The target is an RNA-directed DNA polymerase from Papilionoidea, possibly a single domain of it.

Target sequence: MAETPADFPVDVDLIASATKRDRTLSRVSHYVLSGWPDRVTDSELRPYWLHRSELSFHEECILFGCRVVVPPSLREPCLGALHKTHAGVVQTNALARSYVWWPQLNHDI

Starting antibody Fv, numbered sequentially along VH and along VL: VH: QVQLQQPGAELVQPGTSVRLSCKASGYTITKLIIHWVKQRPGQGLEWIGEILPRYGITNYNEKFKTKATLTVDKSSSTAYMQLSSLTSEDSAVYYCTREFEIGFGQEYWGQGTLVTVSA VL: DIQMTQSPASLSASVGETVTITCRASGNDGYGDAWYQQKQGKSPQLLVYNVDFLADGVPSRFSGSESGTQYSLKINSLQPEDFGSYYCQHLGQDVLTFGSGTKLELK

This is the structural model for those sequences.
């Protein structure tokens, strides 16, 4: 996945910057590119380690499959942008699942 | 090969302004944040601010908010810092830097511009 | 704003010795730390990012660590090329702060 859709809820350059500055996600980026340890004990890393075969790094962002991993600092703005279309929980969840990912995304919607 | 090219020196008069340049090559300037750092002779490093080049979004150290203005000319791949109302306290080496691609830290540094504010 | 207290300010050591340089942040904001080496007359160079990952080309005798609000750079078995100044850098609340520096000199 090289390109984001035109209606992506948060600027991908902001996501890239925030990813590098997030303690957990910057370590995830390192592991995606350099290889994961056989186990992790850090509870913040564990959800990413569990999905390690689905994670990749492209254009300074972490991808979960084709979806962009959103750093914690941008999750609230992202959800706000998705809700602008006045969608119920089901429609908001469908839009989020098309574009973005983070652990417990469905719970946060 | 990533390079950040800065002029070596600027001699300026008190009360004037100066615009320092930082020409990026070896990568696409719009992707990565450029930072500016001050170092007075014999002293440590001081962060001035940063600019996200694609949109011109800036974030400044509060100490420098009225002193420095950061811009980018994307067509020439050049970042700029303007220093206003120069005093002797502004005499220093000024570095431009580029963020590391995958983590926190400044991976590439220009060679620095020595600004001398003459009395 | 987070203040960074770097110690020692200067350090004399011999080739082959092991030294440790520390930075303490004034508060626990949980963000990252980086370390830089600066040789006289040269630009700083990144050594360590994200507390403990070595930048490309940095020898394994360098290592970073953290404990609470304290960040450390350890240099095992000093080499002649390791003498110079060292700076920590901390990111907190979108403000970057450098430590005051440590000058490492040959004894």
């Amino acid at each position: 996945m090289a390109e984001t859709p035109a209606d992506f809820p948060v600027d991908v350059d902001l996501i890239a910057s925030a990813t590098k500055r997030d303690r957990t996600l910057s370590r995830v980026s390192h592991y995606v590119l350099s290889g994961w340890p056989d186990r992790v004990t850090d509870s913040e890393l564990r959800p990413y380690w569990l999905h390690r075969s689905e994670l990749s790094f492209h254009e300074e962002c972490i991808l979960f499959g084709c979806r962009v991993v959103v750093p914690p600092s941008l999750r609230e703005p992202c959800l706000g942008a998705l809700h602008k279309t006045h969608a119920g929980v089901v429609q908001t969840n469908a839009l989020a699942r098309s574009y973005v990912w983070w652990p417990q995304l469905n719970h946060d919607i | 090969q990533v390079q950040l090219q800065q002029p070596g020196a600027e001699l300026v008069q008190p009360g004037t302004s100066v615009r320092l340049s930082c020409k990026a090559s070896g990568y696409t300037i719009t992707k990565l944040i450029i930072h500016w750092v001050k170092q007075r002779p014999g002293q440590g490093l001081e962060w001035i601010g940063e600019i996200l080049p694609r949109y011109g979004i800036t974030n400044y150290n509060e100490k420098f908010k009225t002193k420095a203005t950061l811009t980018v000319d994307k067509s020439s791949s050049t970042a700029y810092m303007q220093l206003s109302s120069l005093t002797s306290e502004d005499s220093a080496v000024y570095y431009c830097t580029r963020e590391f691609e995958i983590g926190f830290g400044q991976e590439y540094w220009g060679q620095g511009t020595l600004v001398t504010v003459s009395a | 704003d987070i203040q960074m207290t770097q110690s020692p300010a200067s350090l004399s050591a011999s080739v082959g010795e092991t030294v440790t340089i520390t930075c303490r942040a004034s508060g626990n904001d949980g963000y990252g730390d980086a370390w830089y080496q600066q040789k006289q007359g040269k630009s700083p160079q990144l050594l360590v990012y994200n507390v403990d990952f070595l930048a490309d080309g940095v020898p394994s005798r360098f290592s970073g660590s953290e404990s609470g609000t304290q960040y450390s750079l350890k240099i095992n078995s000093l080499q002649p090329e390791d003498f110079g100044s060292y700076y920590c850098q901390h990111l907190g609340q979108d403000v970057l702060t450098f430590g005051s520096g440590t000058k490492l000199e040959l004894k």

All structures and binding changes described here are computed predictions rather than measurements.

Given VH L32M, VH F100I and VL D52Y, the variant is expected to fall far short of the starting design in binding. In the parent sequence, VH Leu32 rests against target Glu60, VH Phe100 grazes target Lys20, and VL Asp52 forms a salt bridge with target Arg27. The variant cannot be placed reliably, so its contacts are unknown. Losing the salt bridge is one possible cause, and the edits are dropped.

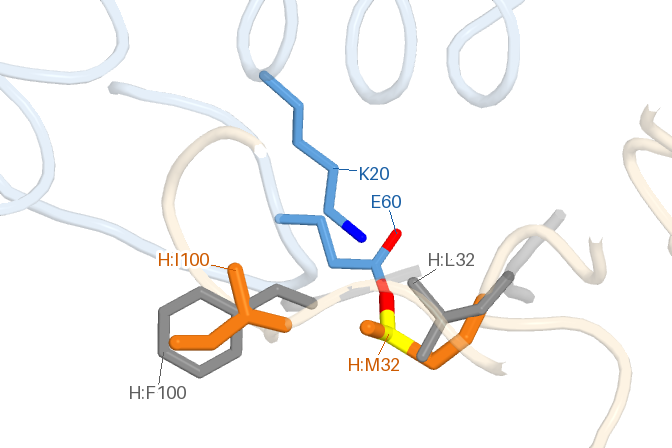
VH L32M and F100I near target Lys20 and Glu60, with old side chains in gray, new ones in orange and target residues in blue. Only one of the repeated predictions is pictured each time, with dashes for its possible hydrogen bonds; the text counts only contacts that most of the models share.

VH L32D and I33Y, applied to CDR-H1, yield a tighter predicted binder. VH Asp32 trades leucine's packing for a salt bridge with target Lys20, although it sits near the like charge of target Glu60. VH Tyr33 packs on target Arg21, which isoleucine only brushed, and VH Lys31 gains packing on target Asp13 and Glu60. A carboxylate and an aromatic ring plausibly suit these basic helical residues. This variant becomes the parent sequence.

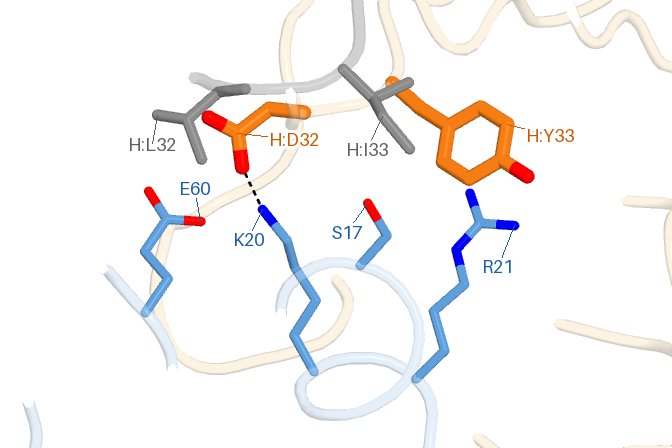
VH L32D and I33Y beside target Ser17, Lys20, Arg21 and Glu60.

With the parent sequence as the baseline, VH R54K, VL G32L and VL V51T raise predicted affinity. VH Lys54 in CDR-H2 keeps arginine's salt bridges to target Asp11 and Asp13, while VL position 51 has no steady contact either way. The clearest change is in CDR-L1, where VL Leu32 packs on target Arg21 and Arg23, which glycine could not reach, and the neighboring VL Tyr31 gains a backbone hydrogen bond to target Arg23. Filling that space may explain the gain. All three edits are carried forward.

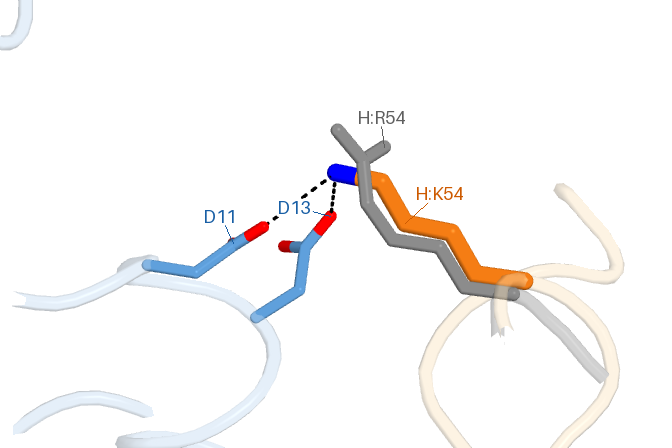
VH R54K beside target Asp11 and Asp13.

It seems from the prediction that VH I102Y and G103K, placed in CDR-H3, are unfavorable to binding. VH Tyr102 retains isoleucine's packing on target Leu33 and Phe57 and adds Ser29 and His30, while VH Lys103 only skims target Lys20. However, VH Phe100 and Phe104 lose their backbone hydrogen bonds to target Lys20. Despite new bonds elsewhere, the larger side chains may unsettle the loop. Neither is kept.

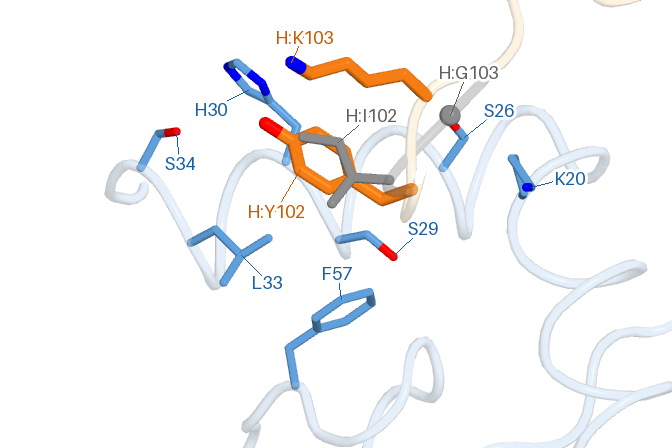
VH I102Y and G103K among target Lys20, Ser26, Ser29, His30, Leu33 and Phe57.

As for VH E50D, VL Y31M and VL Y49F, the binder ends up binding worse in the model. The shorter VH Asp50 still pairs with target Arg21. VL Met31 loses the backbone hydrogen bond to target Arg23, and VL Phe49, a framework residue, loses tyrosine's hydrogen bond to target His30 with no packing in return. VH Phe104 also releases target Lys20. These losses probably add up, and the parent sequence stands.

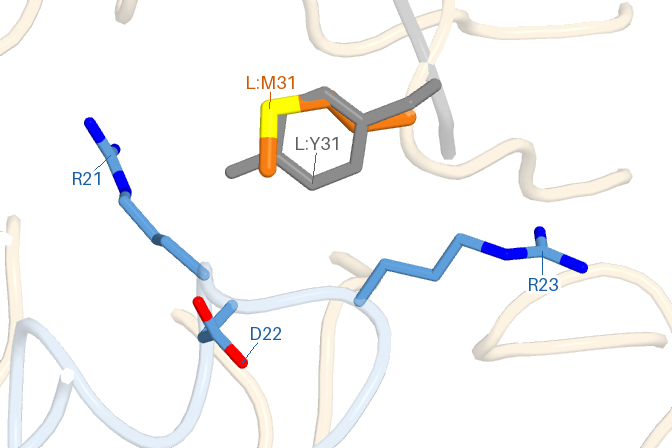
VL Y31M near target Arg21, Asp22 and Arg23.

Computationally, VH E101Y and VL L91Y are predicted to leave binding about unchanged. VH Tyr101 extends glutamate's packing on target Glu60 to target Leu33 and Phe57, and VL Tyr91 in CDR-L3 lies against target Arg21 as leucine did. The contacts do not explain why the added packing brings no gain. The edits are not adopted.

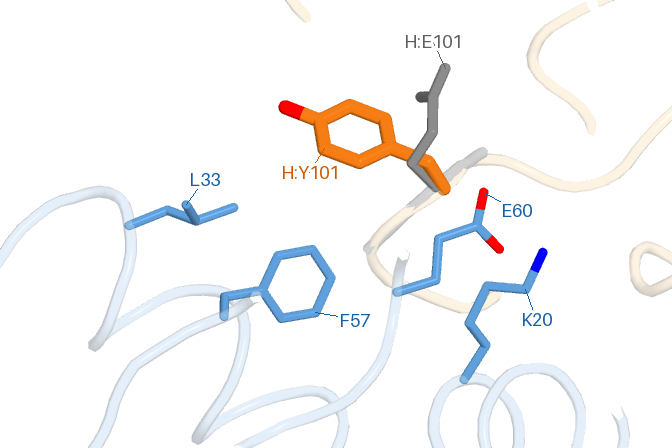
VH E101Y with target Lys20, Leu33, Phe57 and Glu60.

Given VH Y33S, VL Y49R and VL F53L, the variant is expected to bind less well than the parent sequence. VH Ser33 replaces ring packing on target Arg21 with a hydrogen bond. VL Arg49 gives up the hydrogen bond to target His30, and VL Leu53 in CDR-L2 keeps target Arg27 and His30 but no longer reaches target Tyr31. The helical surface may prefer the broad aromatic side chains, which are retained.

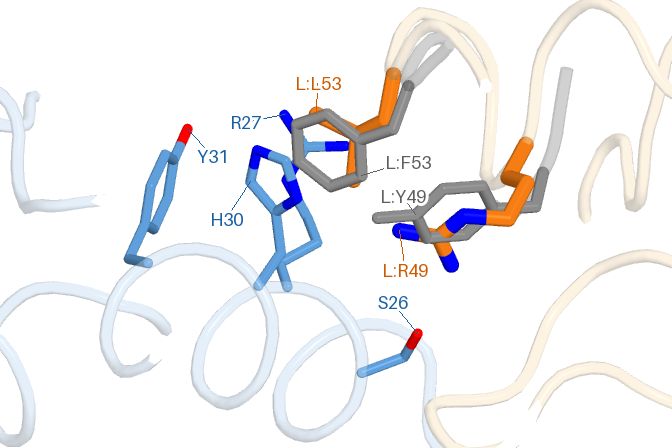
VL F53L and Y49R facing target Ser26, Arg27, His30 and Tyr31.

VL Y31F, F53W and L96N together yield a looser predicted binder. VL Phe31 preserves the backbone hydrogen bond to target Arg23, and VL Asn96 loses only a faint contact with target Arg21. VL Trp53, although larger than phenylalanine, packs on target His30 alone, leaving target Arg27 and Tyr31. That suggests a poorer shape match, and the variant is set aside.

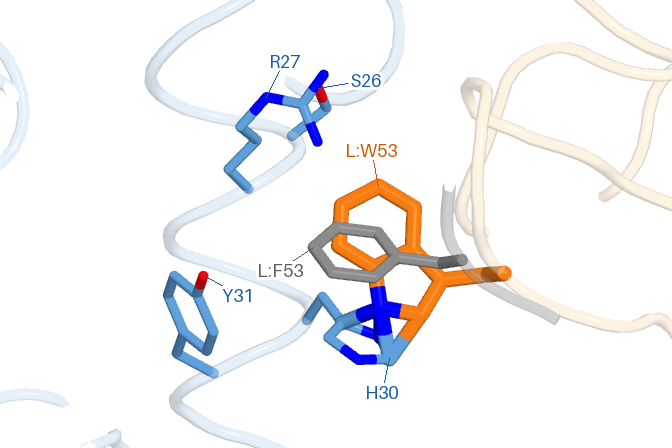
VL F53W near target Ser26, Arg27, His30 and Tyr31.

Relative to the parent sequence, VH Y55F, VL Y31I and VL Y49W raise modelled affinity. VH Phe55 loses the hydrogen bond to target Asp11 but packs on target Asp13 as well as Asp11 and Leu14. VL Trp49 exchanges its hydrogen bond to target His30 for packing on target Ser26 and His30. VL Ile31 loses the bond to target Arg23, while VL Asn50 gains backbone-mediated hydrogen bonds with target Arg23 and Arg27. Unlike the earlier losses of hydrogen bonds at VL positions 31 and 49, these appear to be repaid. All three edits join the parent sequence.

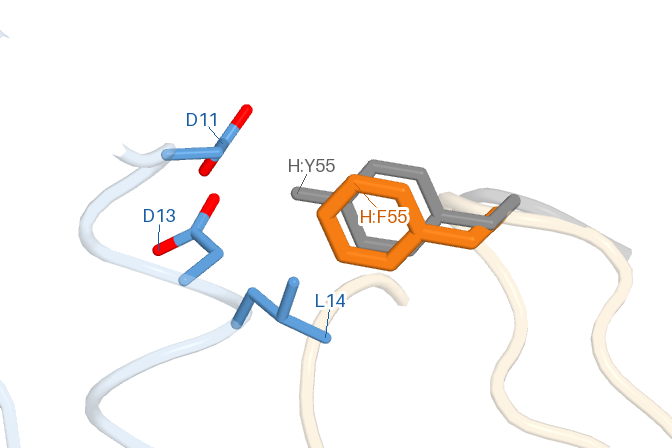
VH Y55F beside target Asp11, Asp13 and Leu14.

VH G103S, VL L32V and VL L91V appear unfavorable to predicted binding. VH Ser103 adds a hydrogen bond to target Ser26, but both valines lose the leucines' packing on target Arg21, and VL Val32 hardly reaches target Arg23. VL Trp49 also comes off target Ser26. Valine is probably too short to cover the arginine side chains, and the parent sequence is unchanged.

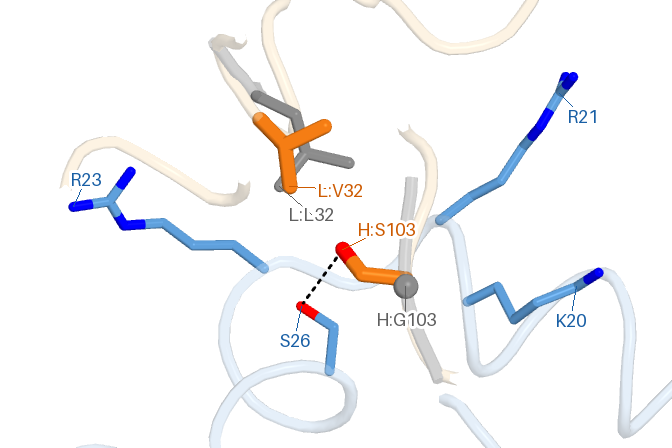
VL L32V and VH G103S with target Lys20, Arg21, Arg23 and Ser26.

With VH D32G and VL F53W, the binder ends up with far worse predicted binding. Glycine removes the salt bridge to target Lys20, and the adjacent VH Lys31 loses packing on target Asp13 and Glu60 and its hydrogen bond to the target Glu59 backbone. VL Trp53 again packs only on target His30. The drop exceeds that of the earlier variant containing this tryptophan, hinting that VH Asp32 matters. Both edits are discarded.

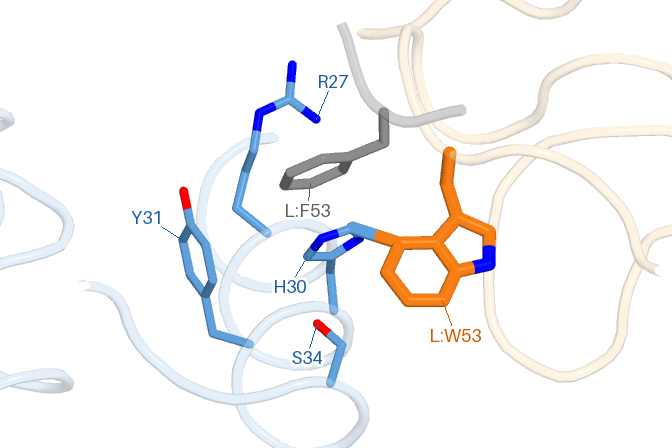
VL F53W near target Arg27, His30, Tyr31 and Ser34.

VL L32A and F53W are predicted to weaken binding. Alanine gives up leucine's packing on target Arg21 and Arg23, and VH His35 loses its hydrogen bond to target Arg21. VL Trp53 now hydrogen-bonds to target His30 but still misses target Arg27 and Tyr31. New salt bridges elsewhere apparently do not make up for the lost coverage, so neither edit stays.

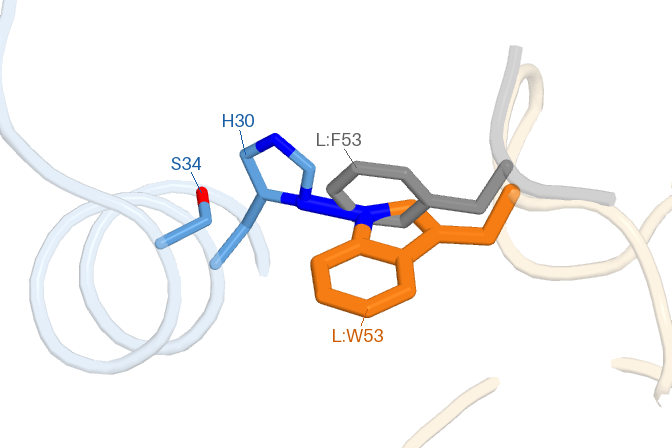
VL F53W beside target His30 and Ser34, with the old binder laid onto the new pose.

Given VH F55L, VH G103Y and VL F53L, the variant is expected to trail the parent sequence in binding. VH Leu55 loses packing on target Asp13, and VL Leu53 loses target Tyr31. VH Tyr103, like glycine, only grazes target Lys20 and Ser26. The leucines seem to cover less than the rings they replace, and the edits are dropped.

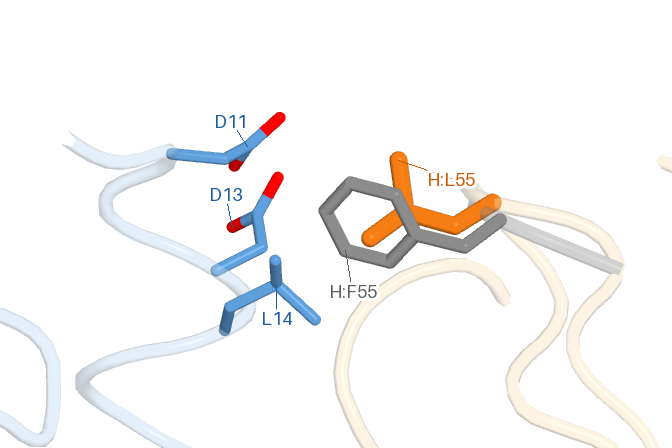
VH F55L beside target Asp11, Asp13 and Leu14.

VH Y33M, VH E50R and VL L91V yield a weaker binder in the prediction. All three affect target Arg21: VH Met33 and VL Val91 stop packing on it, and VH Arg50 turns a salt bridge into a close approach of like charges. VH His35 loses its hydrogen bond there too. Dismantling this pocket is the likely cause, and the parent sequence remains.

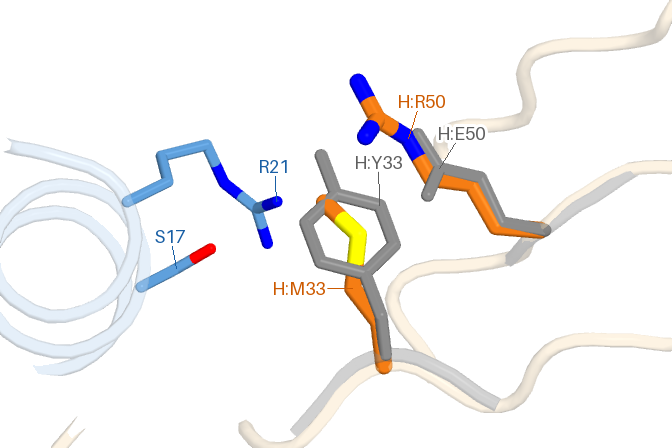
VH Y33M and E50R near target Ser17 and Arg21.

Against the same baseline, VH E101Y and VL I31Y lower predicted affinity. VH Tyr101 removes a like-charge approach to target Glu60 and packs on target Phe57. VL Tyr31 recovers its backbone hydrogen bond to target Arg23, but VL Asn50 loses its backbone-mediated bonds to target Arg23 and Arg27, and VL Trp49 leaves target Ser26. Since E101Y was part of a neutral variant earlier, the VL reversion is the likelier cause. Neither is adopted.

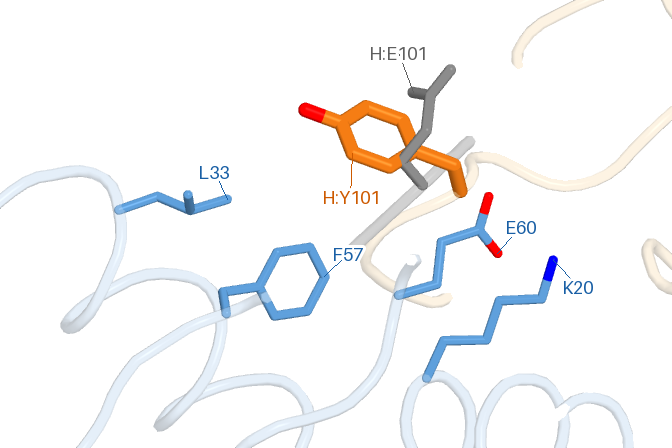
VH E101Y with target Lys20, Leu33, Phe57 and Glu60.

It seems that VH E101D, VH G103Y and VL D52W are strongly unfavorable to modelled binding. VH Asp101 keeps the like charge near target Glu60 but loses the packing, while VH Tyr103 reaches target Leu33. VL Trp52 packs on target Arg23 and Arg27 at the cost of the Arg27 salt bridge. Both variants replacing VL Asp52 fare very poorly, suggesting that packing cannot substitute for its charge. The edits are discarded.

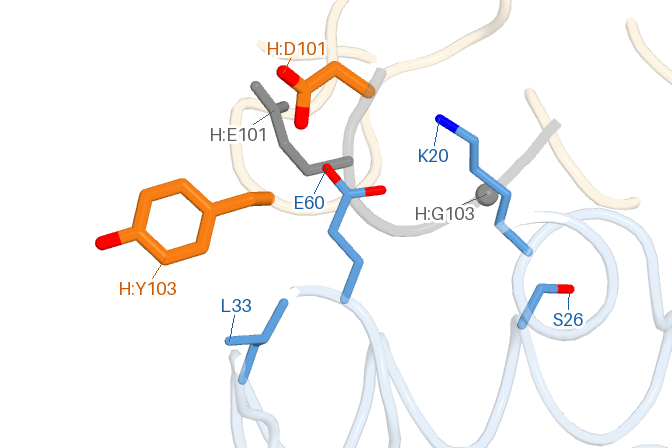
VH E101D and G103Y among target Lys20, Ser26, Leu33 and Glu60.

As for VH K54Y, VH G103D and VL F53Y, the binder is computed to end up much weaker. VH Tyr54 forfeits the salt bridges to target Asp11 and Asp13. VH Asp103 packs on target Phe57 but brings negative charge near target Glu60, and VH Phe104 loses its backbone bond to target Lys20. VL Tyr53 adds hydrogen bonds to target Arg27 and Tyr31, so the VH changes look more likely to be responsible. None is kept.

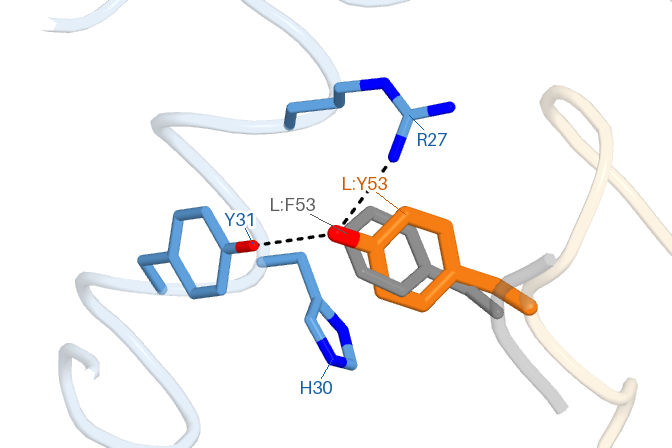
VL F53Y facing target Arg27, His30 and Tyr31.

VH K54R and VL F53E are predicted to weaken binding sharply. No reliable arrangement of the complex emerges, so new contacts cannot be assigned. Arginine at VH position 54 paired with target Asp11 and Asp13 in earlier designs, which casts suspicion on replacing the VL Phe53 ring, packed on target Arg27, His30 and Tyr31, with a carboxylate. The parent sequence stands.

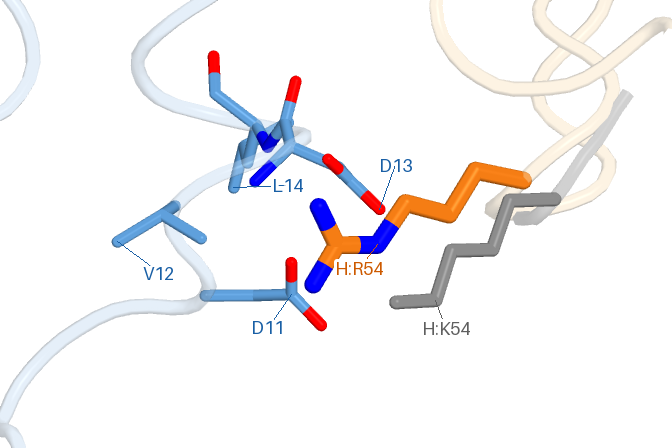
VH K54R near target Asp11, Val12, Asp13 and Leu14, with the variant laid onto the earlier design's pose.

The best design carries VH L32D, I33Y, R54K and Y55F with VL Y31I, G32L, Y49W and V51T. It is predicted to bind far better than the start, with a confidently modelled interface.

Final sequence: VH: QVQLQQPGAELVQPGTSVRLSCKASGYTITKDYIHWVKQRPGQGLEWIGEILPKFGITNYNEKFKTKATLTVDKSSSTAYMQLSSLTSEDSAVYYCTREFEIGFGQEYWGQGTLVTVSA VL: DIQMTQSPASLSASVGETVTITCRASGNDGILDAWYQQKQGKSPQLLVWNTDFLADGVPSRFSGSESGTQYSLKINSLQPEDFGSYYCQHLGQDVLTFGSGTKLELK

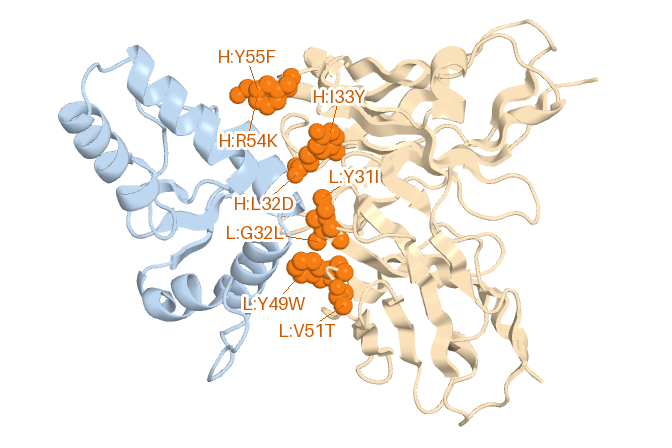
The final complex, with the target in pale blue, the binder in pale orange and side chains that differ from the start as orange spheres.

Because the edits came in groups, preferences at single positions remain inferences. The predictions favor acidic partners for the target's basic helical residues: VH Asp32 and Glu99 for Lys20, VH Glu50 and Glu99 for Arg21, VL Glu66 for Arg23, and VL Asp52 for Arg27. Target Arg21 also appears to want enclosure, with a hydrogen bond from VH His35 and packing from VH Tyr33, VL Leu32 and VL Leu91. The target's acidic patches suit positive charge, with VH Lys54 at Asp11 and Asp13 and VH Lys31 at Glu59.

Around these charges, the predictions favor well-fitted rings: VH Phe55 over target Asp11, Asp13 and Leu14, VL Trp49 over target Ser26 and His30, and VL Phe53 across target Arg27, His30 and Tyr31. They also favor keeping VH Gly103 in a CDR-H3 whose backbone binds target Lys20, since every variant replacing it is predicted to bind worse. They argue against removing or reversing the paired charges, shortening the leucines around target Arg21, and giving up packing at VL position 53, where even the larger tryptophan reaches less of the target.